Nanobody mutations against S-adenosylmethionine decarboxylase proenzyme from Bacillales

Target sequence: MDLKNLALGRHVLIEYYGCTTEIIENNGLIEQYMREAADHAGARVVESVFHHFNPYGVSGAVIIAESHLTIHTWPEYDFASVDVYTCGDEVDPSKAADYLSVKLQAKKTELMEIPRGIAGKIKQFANQRDNKKPEKIEMEKSEG

Starting nanobody, numbered sequentially along its chain: EVQLVESGGGLVQAGGSLRLSCVASGITSDLDNMAWYRQPPGNERDWVATIARYFADYADSVKGRFTVSRDNAKNTLYLQMNSLEPEDTATYYCWDKDRDIWGQGTLVTVSS

Here is the predicted structure of the unmutated complex.
């Protein structure tokens, strides 16, 4: 791990309040904006799937080479919740979050970032297999 | 306390340009989530442009003619308005979305 050596990935959870109803009820627009948000974050889109619920709401996911983005919308509350999970130094999930705030026309956005794949925990259990060597194994560029 | 003051409005011929300023006083952080709205005479307030940390977006009626920008060192939001049309006549307001604070507006009149 080359970043802070703290975690494998960044997981950003975003609450979008006061979104334009006509936008967040529209399956096609939501898919379009989510794929564009991934592109603006510097991610490479692999595939996506989106579902329109009757009578309300859109749920979907965009798979990126660097992990994924997901969304669920509540047009009845003018609300959408999004998560952006990325790995690697070249992808910036905050750009995806910022893009969606303007495209969904959110009046208020709240964001929380959670580190995922904590390096200390990964190293602790990866080095406890039966094939341990006499020399100690240090966590430098761990596989995960 | 945070206050927003717009300026730069006035009378301009169709086809002309104006740059509006919105100065934020009492602010201690960047202007990361700001918008411009306008209210034509006798009508409701319409969205013009939004600028977030990385991106800006515009109403279809002003795309290509208006540009929103900011200078965080001066705590100032700008709206550059080019190729003005009489339909752009309105009072223009800036909005700090994070703090939910509006300016008092600046009048733009575009003569034909």
């Amino acid at each position: 791990m080359d970043l802070k050596n703290l975690a494998l990935g960044r997981h950003v959870l975003i609450e979008y309040y006061g979104c334009t109803t006509e936008i967040i009820e529209n399956n096609g627009l939501i898919e379009q904006y989510m794929r564009e948000a991934a592109d603006h974050a510097g991610a490479r889109v692999v595939e996506s799937v989106f579902h329109h619920f009757n009578p309300y709401g859109v749920s979907g996911a965009v798979i990126i080479a660097e992990s994924h983005l997901t969304i669920h919308t509540w047009p009845e509350y003018d609300f959408a919740s999004v998560d952006v999970y990325t790995c690697g130094d070249e992808v910036d999930p905050s750009k995806a979050a910022d893009y969606l705030s303007v495209k969904l026309q959110a009046k208020k956005t709240e964001l929380m970032e959670i580190p995922r794949g904590i390096a200390g925990k990964i190293k602790q259990f990866a080095n406890q297999r039966d094939n341990k060597k006499p020399e100690k194994i240090e966590m430098e560029k761990s596989e995960g | 306390e945070v206050q927003l003051v717009e300026s730069g409005g006035g009378l301009v011929q169709a086809g002309g340009s104006l740059r509006l300023s919105c100065v934020a006083s009492g602010i201690t952080s960047d202007l990361d989530n700001m918008a411009w709205y306008r209210q034509p005479p006798g009508n409701e307030r319409d969205w013009v442009a939004t600028i977030a940390r990385y991106f800006a977006d515009y109403a279809d009626s002003v795309k290509g003619r208006f540009t929103v920008s900011r200078d965080n060192a001066k705590n100032t939001l700008y709206l550059q308005m080019n190729s003005l049309e009489p339909e752009d006549t309105a009072t223009y307001y800036c909005w700090d979305k994070d703090r939910d604070i509006w300016g008092q507006g600046t009048l733009v009149t575009v003569s034909s």

All structures and changes in binding described here were predicted by computer, and none was measured experimentally.

1. Y54→A/F55→Y/K97→T was computed to be strongly unfavorable. In the starting nanobody, the CDR2 residues Y54 and F55 lay against a helical patch of the target, each making a backbone hydrogen bond to target D98. Y54 also contacted target S94, K95 and D98, with a hydrogen bond to S94, while F55 rested against target H40, K95, D98 and Y99. In CDR3, K97 hydrogen-bonded to the backbone of target A106. The candidate could not be placed reliably on the target, so its new contacts were unknown, and no single mutation could be blamed. The starting design remained the parent sequence.

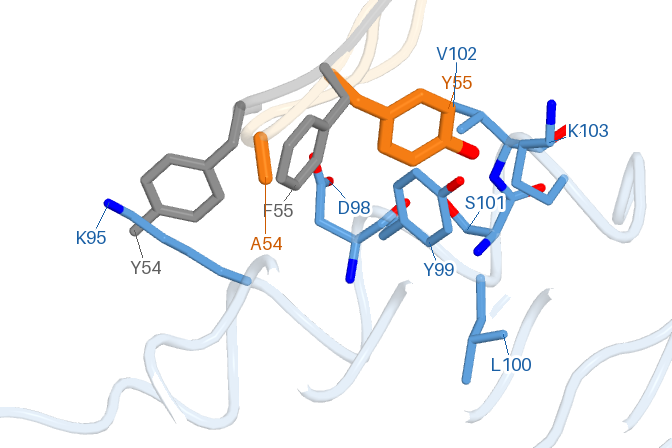
F55→Y and Y54→A overlaid on the parent's pose near target K95, D98, Y99 and V102, with old side chains in gray, new ones in orange and target residues in blue. In every panel, a dashed line is a polar contact in that particular model; only those that persist from model to model count as bonds in the text.

2. For R53→N/Y54→R/F55→H, the computed effect was also strongly unfavorable. All of these CDR2 residues had made backbone hydrogen bonds to target D98, and no dependable binding mode emerged after their replacement. Arginine at 54 may have been repelled by target K95, and histidine offered less nonpolar surface than F55, but neither effect was isolated.

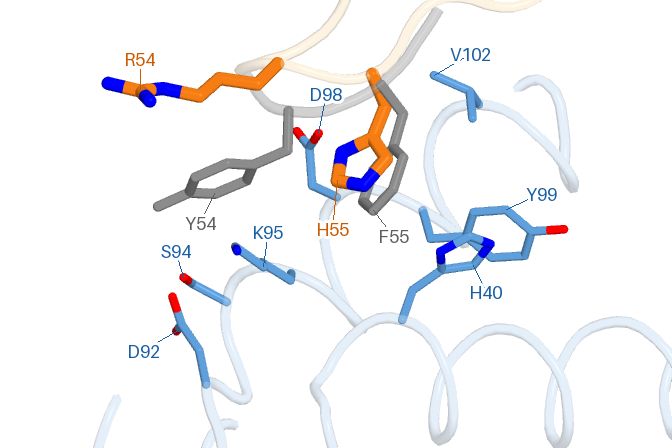
F55→H and Y54→R superimposed on the parent's pose, with target H40, S94, K95, D98 and Y99.

3. F55→N alone was computed to be highly unfavorable. The phenyl ring had touched target H40 and Y99 as well as K95 and D98, and with a small polar amide in its place the complex became uncertain. This suggested that the ring helped seat CDR2 on the helical surface.

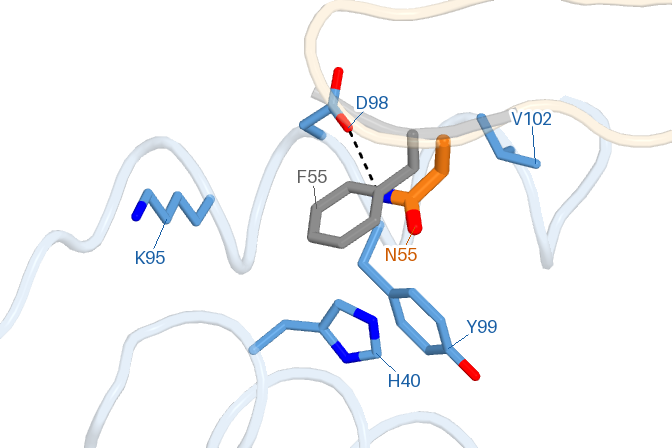
F55→N beside target H40, K95, D98, Y99 and V102.

4. D30→S/D32→N/D100→E was computed to be favorable. CDR1 positions 30 and 32 had no persistent contact with the target before or after. Neither had D100 in CDR3, but glutamate, longer by a methylene, reached K108 on a target strand and formed a salt bridge, although it also came near the like-charged target E110. Elsewhere, framework Y37 and W47 gained contacts with target K107 and Q105, respectively, and CDR2 T50 met target V102. The salt bridge was a plausible source of the gain, but the removal of negative charge from CDR1 could also have contributed. This candidate became the parent sequence.

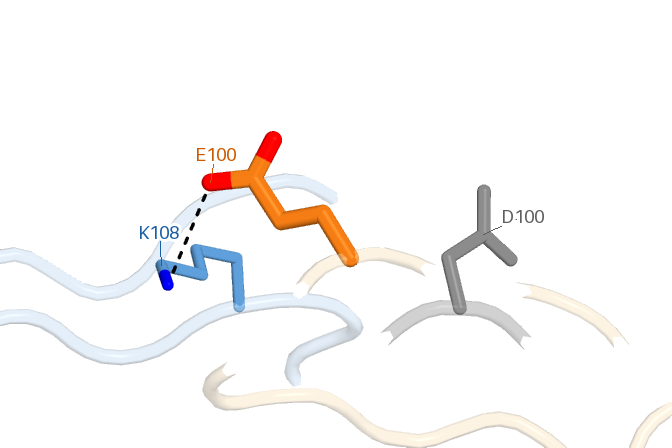
D100→E shown with target K108.

5. The combination A52→R/F55→N/D98→Q was computed to be strongly unfavorable. In the parent sequence, CDR2 A52 only grazed target D98, S101 and V102, and the nanobody's own D98, in CDR3, made a backbone hydrogen bond to target K108. The candidate had no trustworthy placement. Because F55→N had been enough to cause this in the starting design, little could be learned about the other mutations.

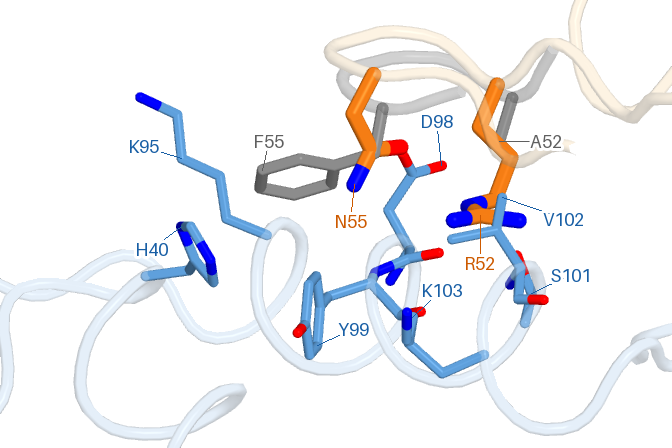
F55→N and A52→R laid over the parent's pose, near target H40, D98, Y99, S101 and V102.

6. T50→M/W95→R/K97→L came out as unfavorable in the computation. M50 kept the contact with target V102 and added target S101, but CDR3 gave up several interactions. Nanobody W95 had lain against target K107 and hydrogen-bonded to its backbone, whereas R95 made no lasting contact. L97 still touched target K107 but lacked the hydrogen bonds of K97 to target A106 and K108, and nanobody Y37 lost target K107. An indole can cover the aliphatic stem of a lysine while arginine would face a like charge, so W95→R was a reasonable suspect, though it was not tested alone.

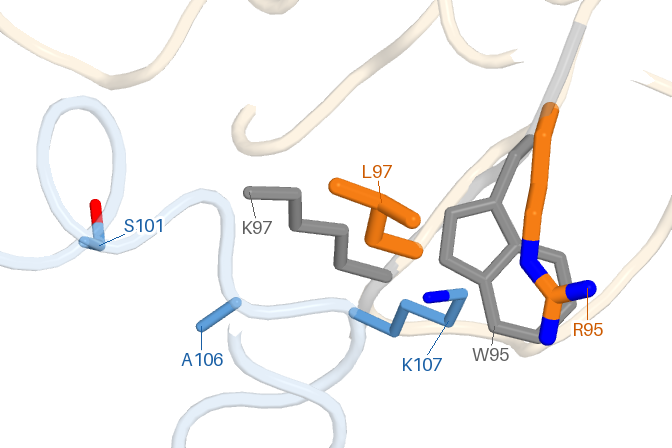
K97→L and W95→R with target S101, A106 and K107.

7. A strongly unfavorable change was computed for A52→L/Y54→W/F55→V. L52 made fuller contact with target D98 and V102, and nanobody R53 gained a salt bridge to target D98. However, W54 left target K95 and D98 and only brushed target H40. V55 touched target H40, D98, Y99 and V102 but not K95, and the backbone hydrogen bonds from positions 54 and 55 disappeared. Nanobody Y37, W47 and T50 also lost their contacts, suggesting that the reshaped CDR2 had shifted the whole domain.

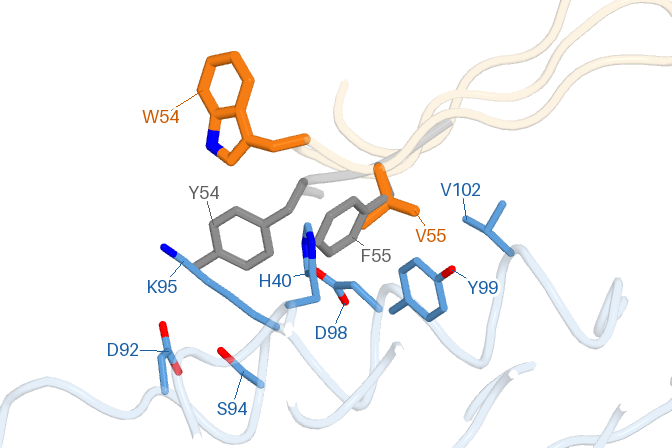
F55→V and Y54→W among target H40, S94, K95, D98, Y99 and V102.

8. Y54→E was computed to be roughly neutral. Glutamate traded the tyrosine's contacts with target K95 and D98, including the backbone hydrogen bond, for a salt bridge to K95. Nanobody N32 and N33 gained hydrogen bonds to target D98 and S101, respectively, and A52 settled against target D98. In exchange, R53 and F55 lost their backbone hydrogen bonds to target D98, and nanobody D57 lost target V102. These changes apparently balanced, showing that position 54 could do without a ring in the model. Candidate 4 stayed as the parent sequence.

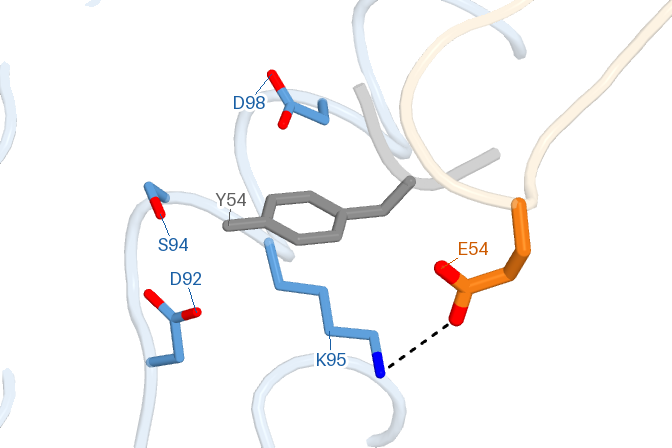
Y54→E next to target D92, S94, K95 and D98.

9. F55→S was computed to be unfavorable. Serine retained the backbone hydrogen bond to target D98, added another hydrogen bond to that residue and touched target V102, but the ring's contacts with target H40, K95 and Y99 were gone. The added polar interaction seemed not to repay the lost surface. The penalty was milder than for F55→N, although that mutation had been tested alone only in a different parent sequence.

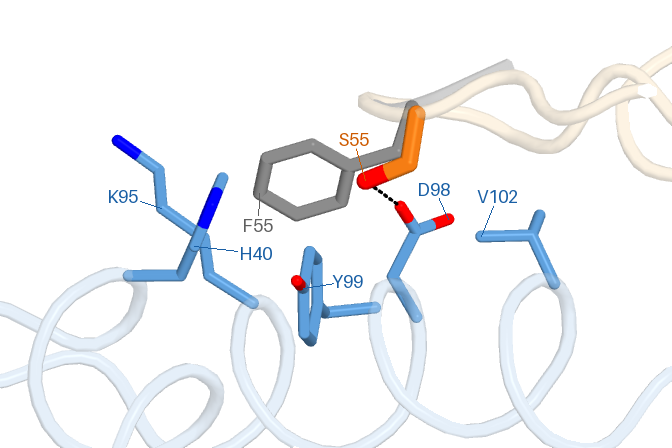
F55→S with target H40, K95, D98, Y99 and V102.

10. With Y54→W/D98→N/E100→A, the computed outcome was highly unfavorable. W54 preserved the tyrosine's contacts and also touched target S94, and nanobody N98 kept the backbone hydrogen bond to target K108. A100 scarcely reached that lysine, and the salt bridge was lost. Nanobody K97 gained a hydrogen bond to target S101 but lost the one to target K108, while Y37 and T50 lost their contacts. Removing acidic side chains from CDR3 probably weakened its attraction to the lysine-bearing strand, though a cost from W54 could not be excluded.

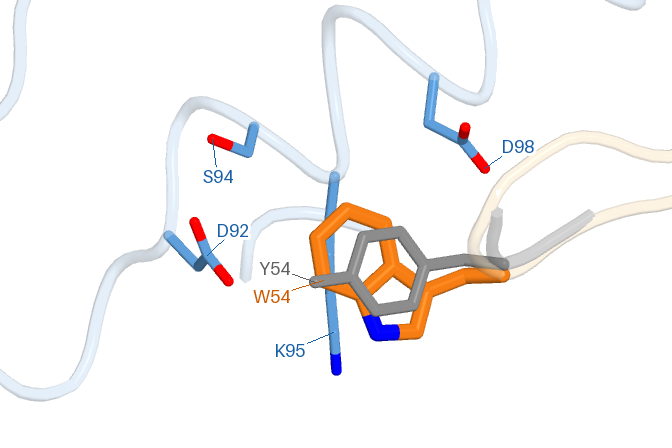
Y54→W alongside target D92, S94, K95 and D98.

11. T50→L/F55→L/D98→L was computed to be strongly unfavorable. The mutations replaced the threonine against target V102, the ring against target H40 and Y99, and the CDR3 aspartate whose backbone bonded to target K108. The resulting complex was too uncertain to show what the leucines did. More aliphatic surface was evidently not sufficient, but the cause could not be assigned to one position.

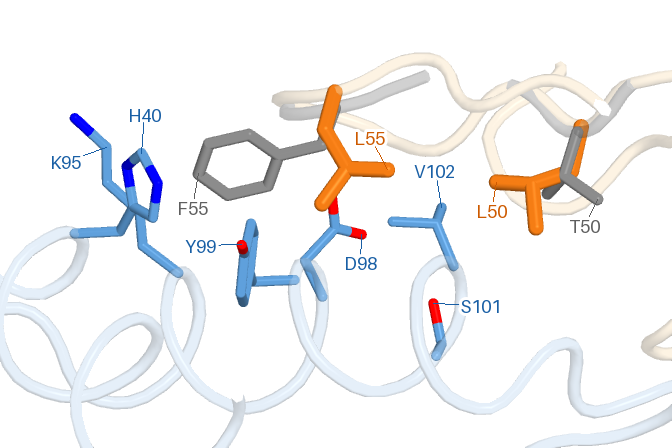
F55→L and T50→L overlaid on the parent's pose, with target H40, K95, Y99, S101 and V102.

12. R53→N/Y54→A/F55→K likewise gave a strongly unfavorable computed result. The CDR2 segment that had bonded to target D98 lost its aromatic side chains, and no reliable docking arrangement remained. Lysine at 55 might also have been repelled by target K95, although this could not be separated from the loss of the rings.

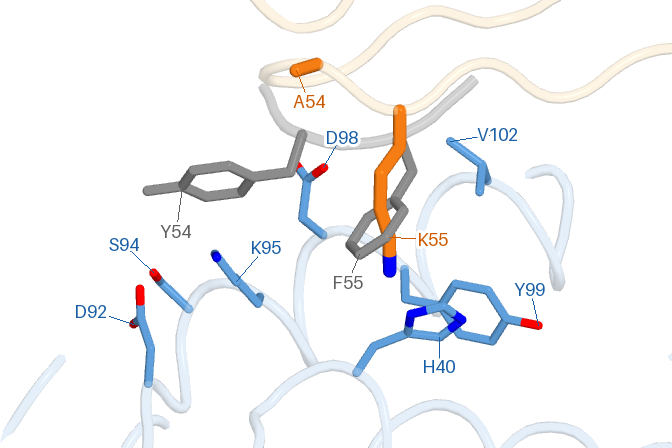
F55→K and Y54→A superimposed on the parent's pose, near target H40, S94, K95, D98 and Y99.

13. On its own, A52→L was computed to be highly unfavorable. Alanine had sat just within reach of target D98, S101 and V102, and with leucine the nanobody could not be positioned with confidence. That light contact probably marked a tight space with little room to fill. Leucine had been accommodated in candidate 7, but only with altered neighbors and the loss of contacts elsewhere.

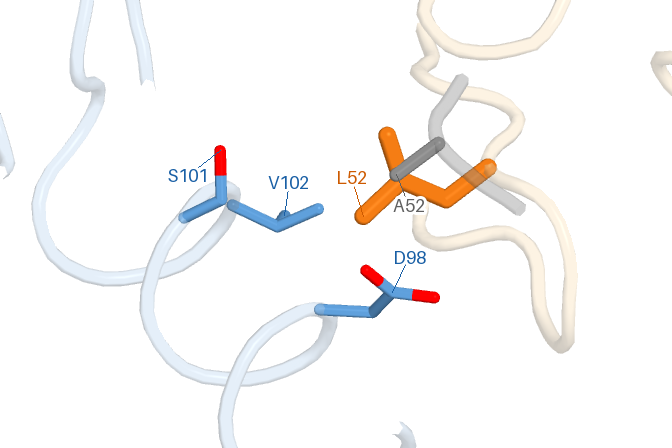
A52→L facing target D98, S101 and V102.

14. The computation found Y54→K strongly unfavorable. Tyrosine had rested against target K95 and D98, whereas the lysine candidate yielded no credible complex. Since glutamate had been tolerated here and had paired with target K95, repulsion from that lysine was a likely explanation. It was also consistent with the outcome of candidate 2, which carried arginine at 54.

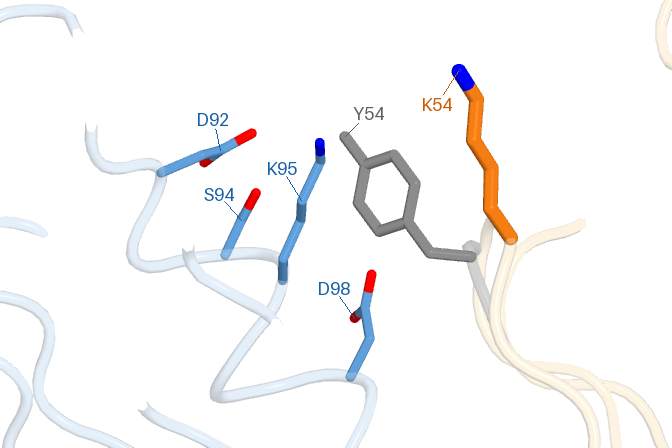
Y54→K near target D92, S94, K95 and D98.

15. K97→G was computed to be favorable. Glycine gave up the hydrogen bond to the backbone of target A106 and the contact with target K107, retaining only the backbone hydrogen bond to target K108. The contacts alone did not explain the gain. Removing a positive charge near target lysines, or letting the CDR3 backbone adjust more freely, may have helped. Threonine and leucine had also removed that charge, but only alongside other mutations, so they could not settle the question. This mutation was kept.

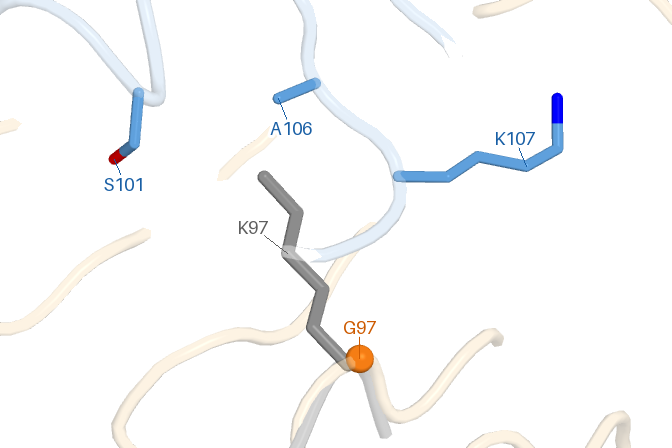
K97→G with target S101, A106 and K107.

Candidate 15 was the best design overall. It carried D30→S/D32→N/K97→G/D100→E, had a confidently modelled interface, and was computed to be much more favorable than the starting nanobody.

Final sequence: EVQLVESGGGLVQAGGSLRLSCVASGITSSLNNMAWYRQPPGNERDWVATIARYFADYADSVKGRFTVSRDNAKNTLYLQMNSLEPEDTATYYCWDGDREIWGQGTLVTVSS

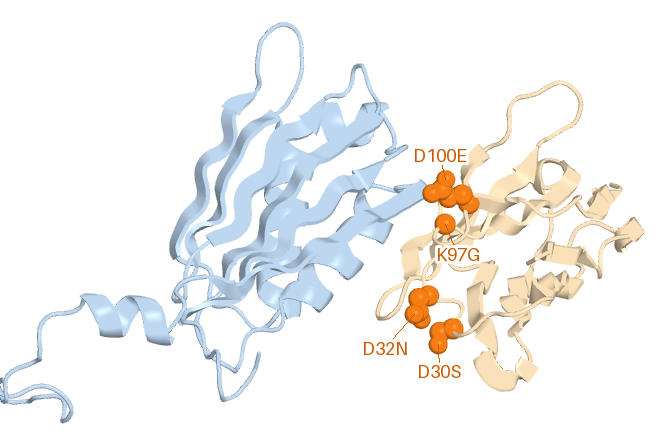
The whole final complex, with the target in pale blue, the nanobody in pale orange and the side chains that differ from the start as orange spheres.

On the target's helical surface, the predictions favored a CDR2 whose backbone at positions 53 to 55 hydrogen-bonded to target D98. They preferred phenylalanine at nanobody position 55, against target H40, K95, D98, Y99 and V102, and a small alanine at 52. Position 54 accepted tyrosine or glutamate beside target K95. Nanobody T50 and D57 also met target V102, with D57 forming a salt bridge to target K103, although these roles were not tested individually.

Along the target strand, the best-predicted design surrounded target K107 with the nanobody aromatics Y37, W95 and W102, while W47 touched Q105 in a target loop. The predictions favored glycine at nanobody position 97, backbone hydrogen bonds from 97 and 98 to target K108, and an acidic side chain at 100 long enough to reach that lysine. They argued against replacing the ring at 55 with a small polar group, adding bulk at 52 or placing a positive charge at 54. With less certainty, because the mutations came in combination, they also disfavored replacing W95 with arginine or stripping CDR3 of its acidic residues.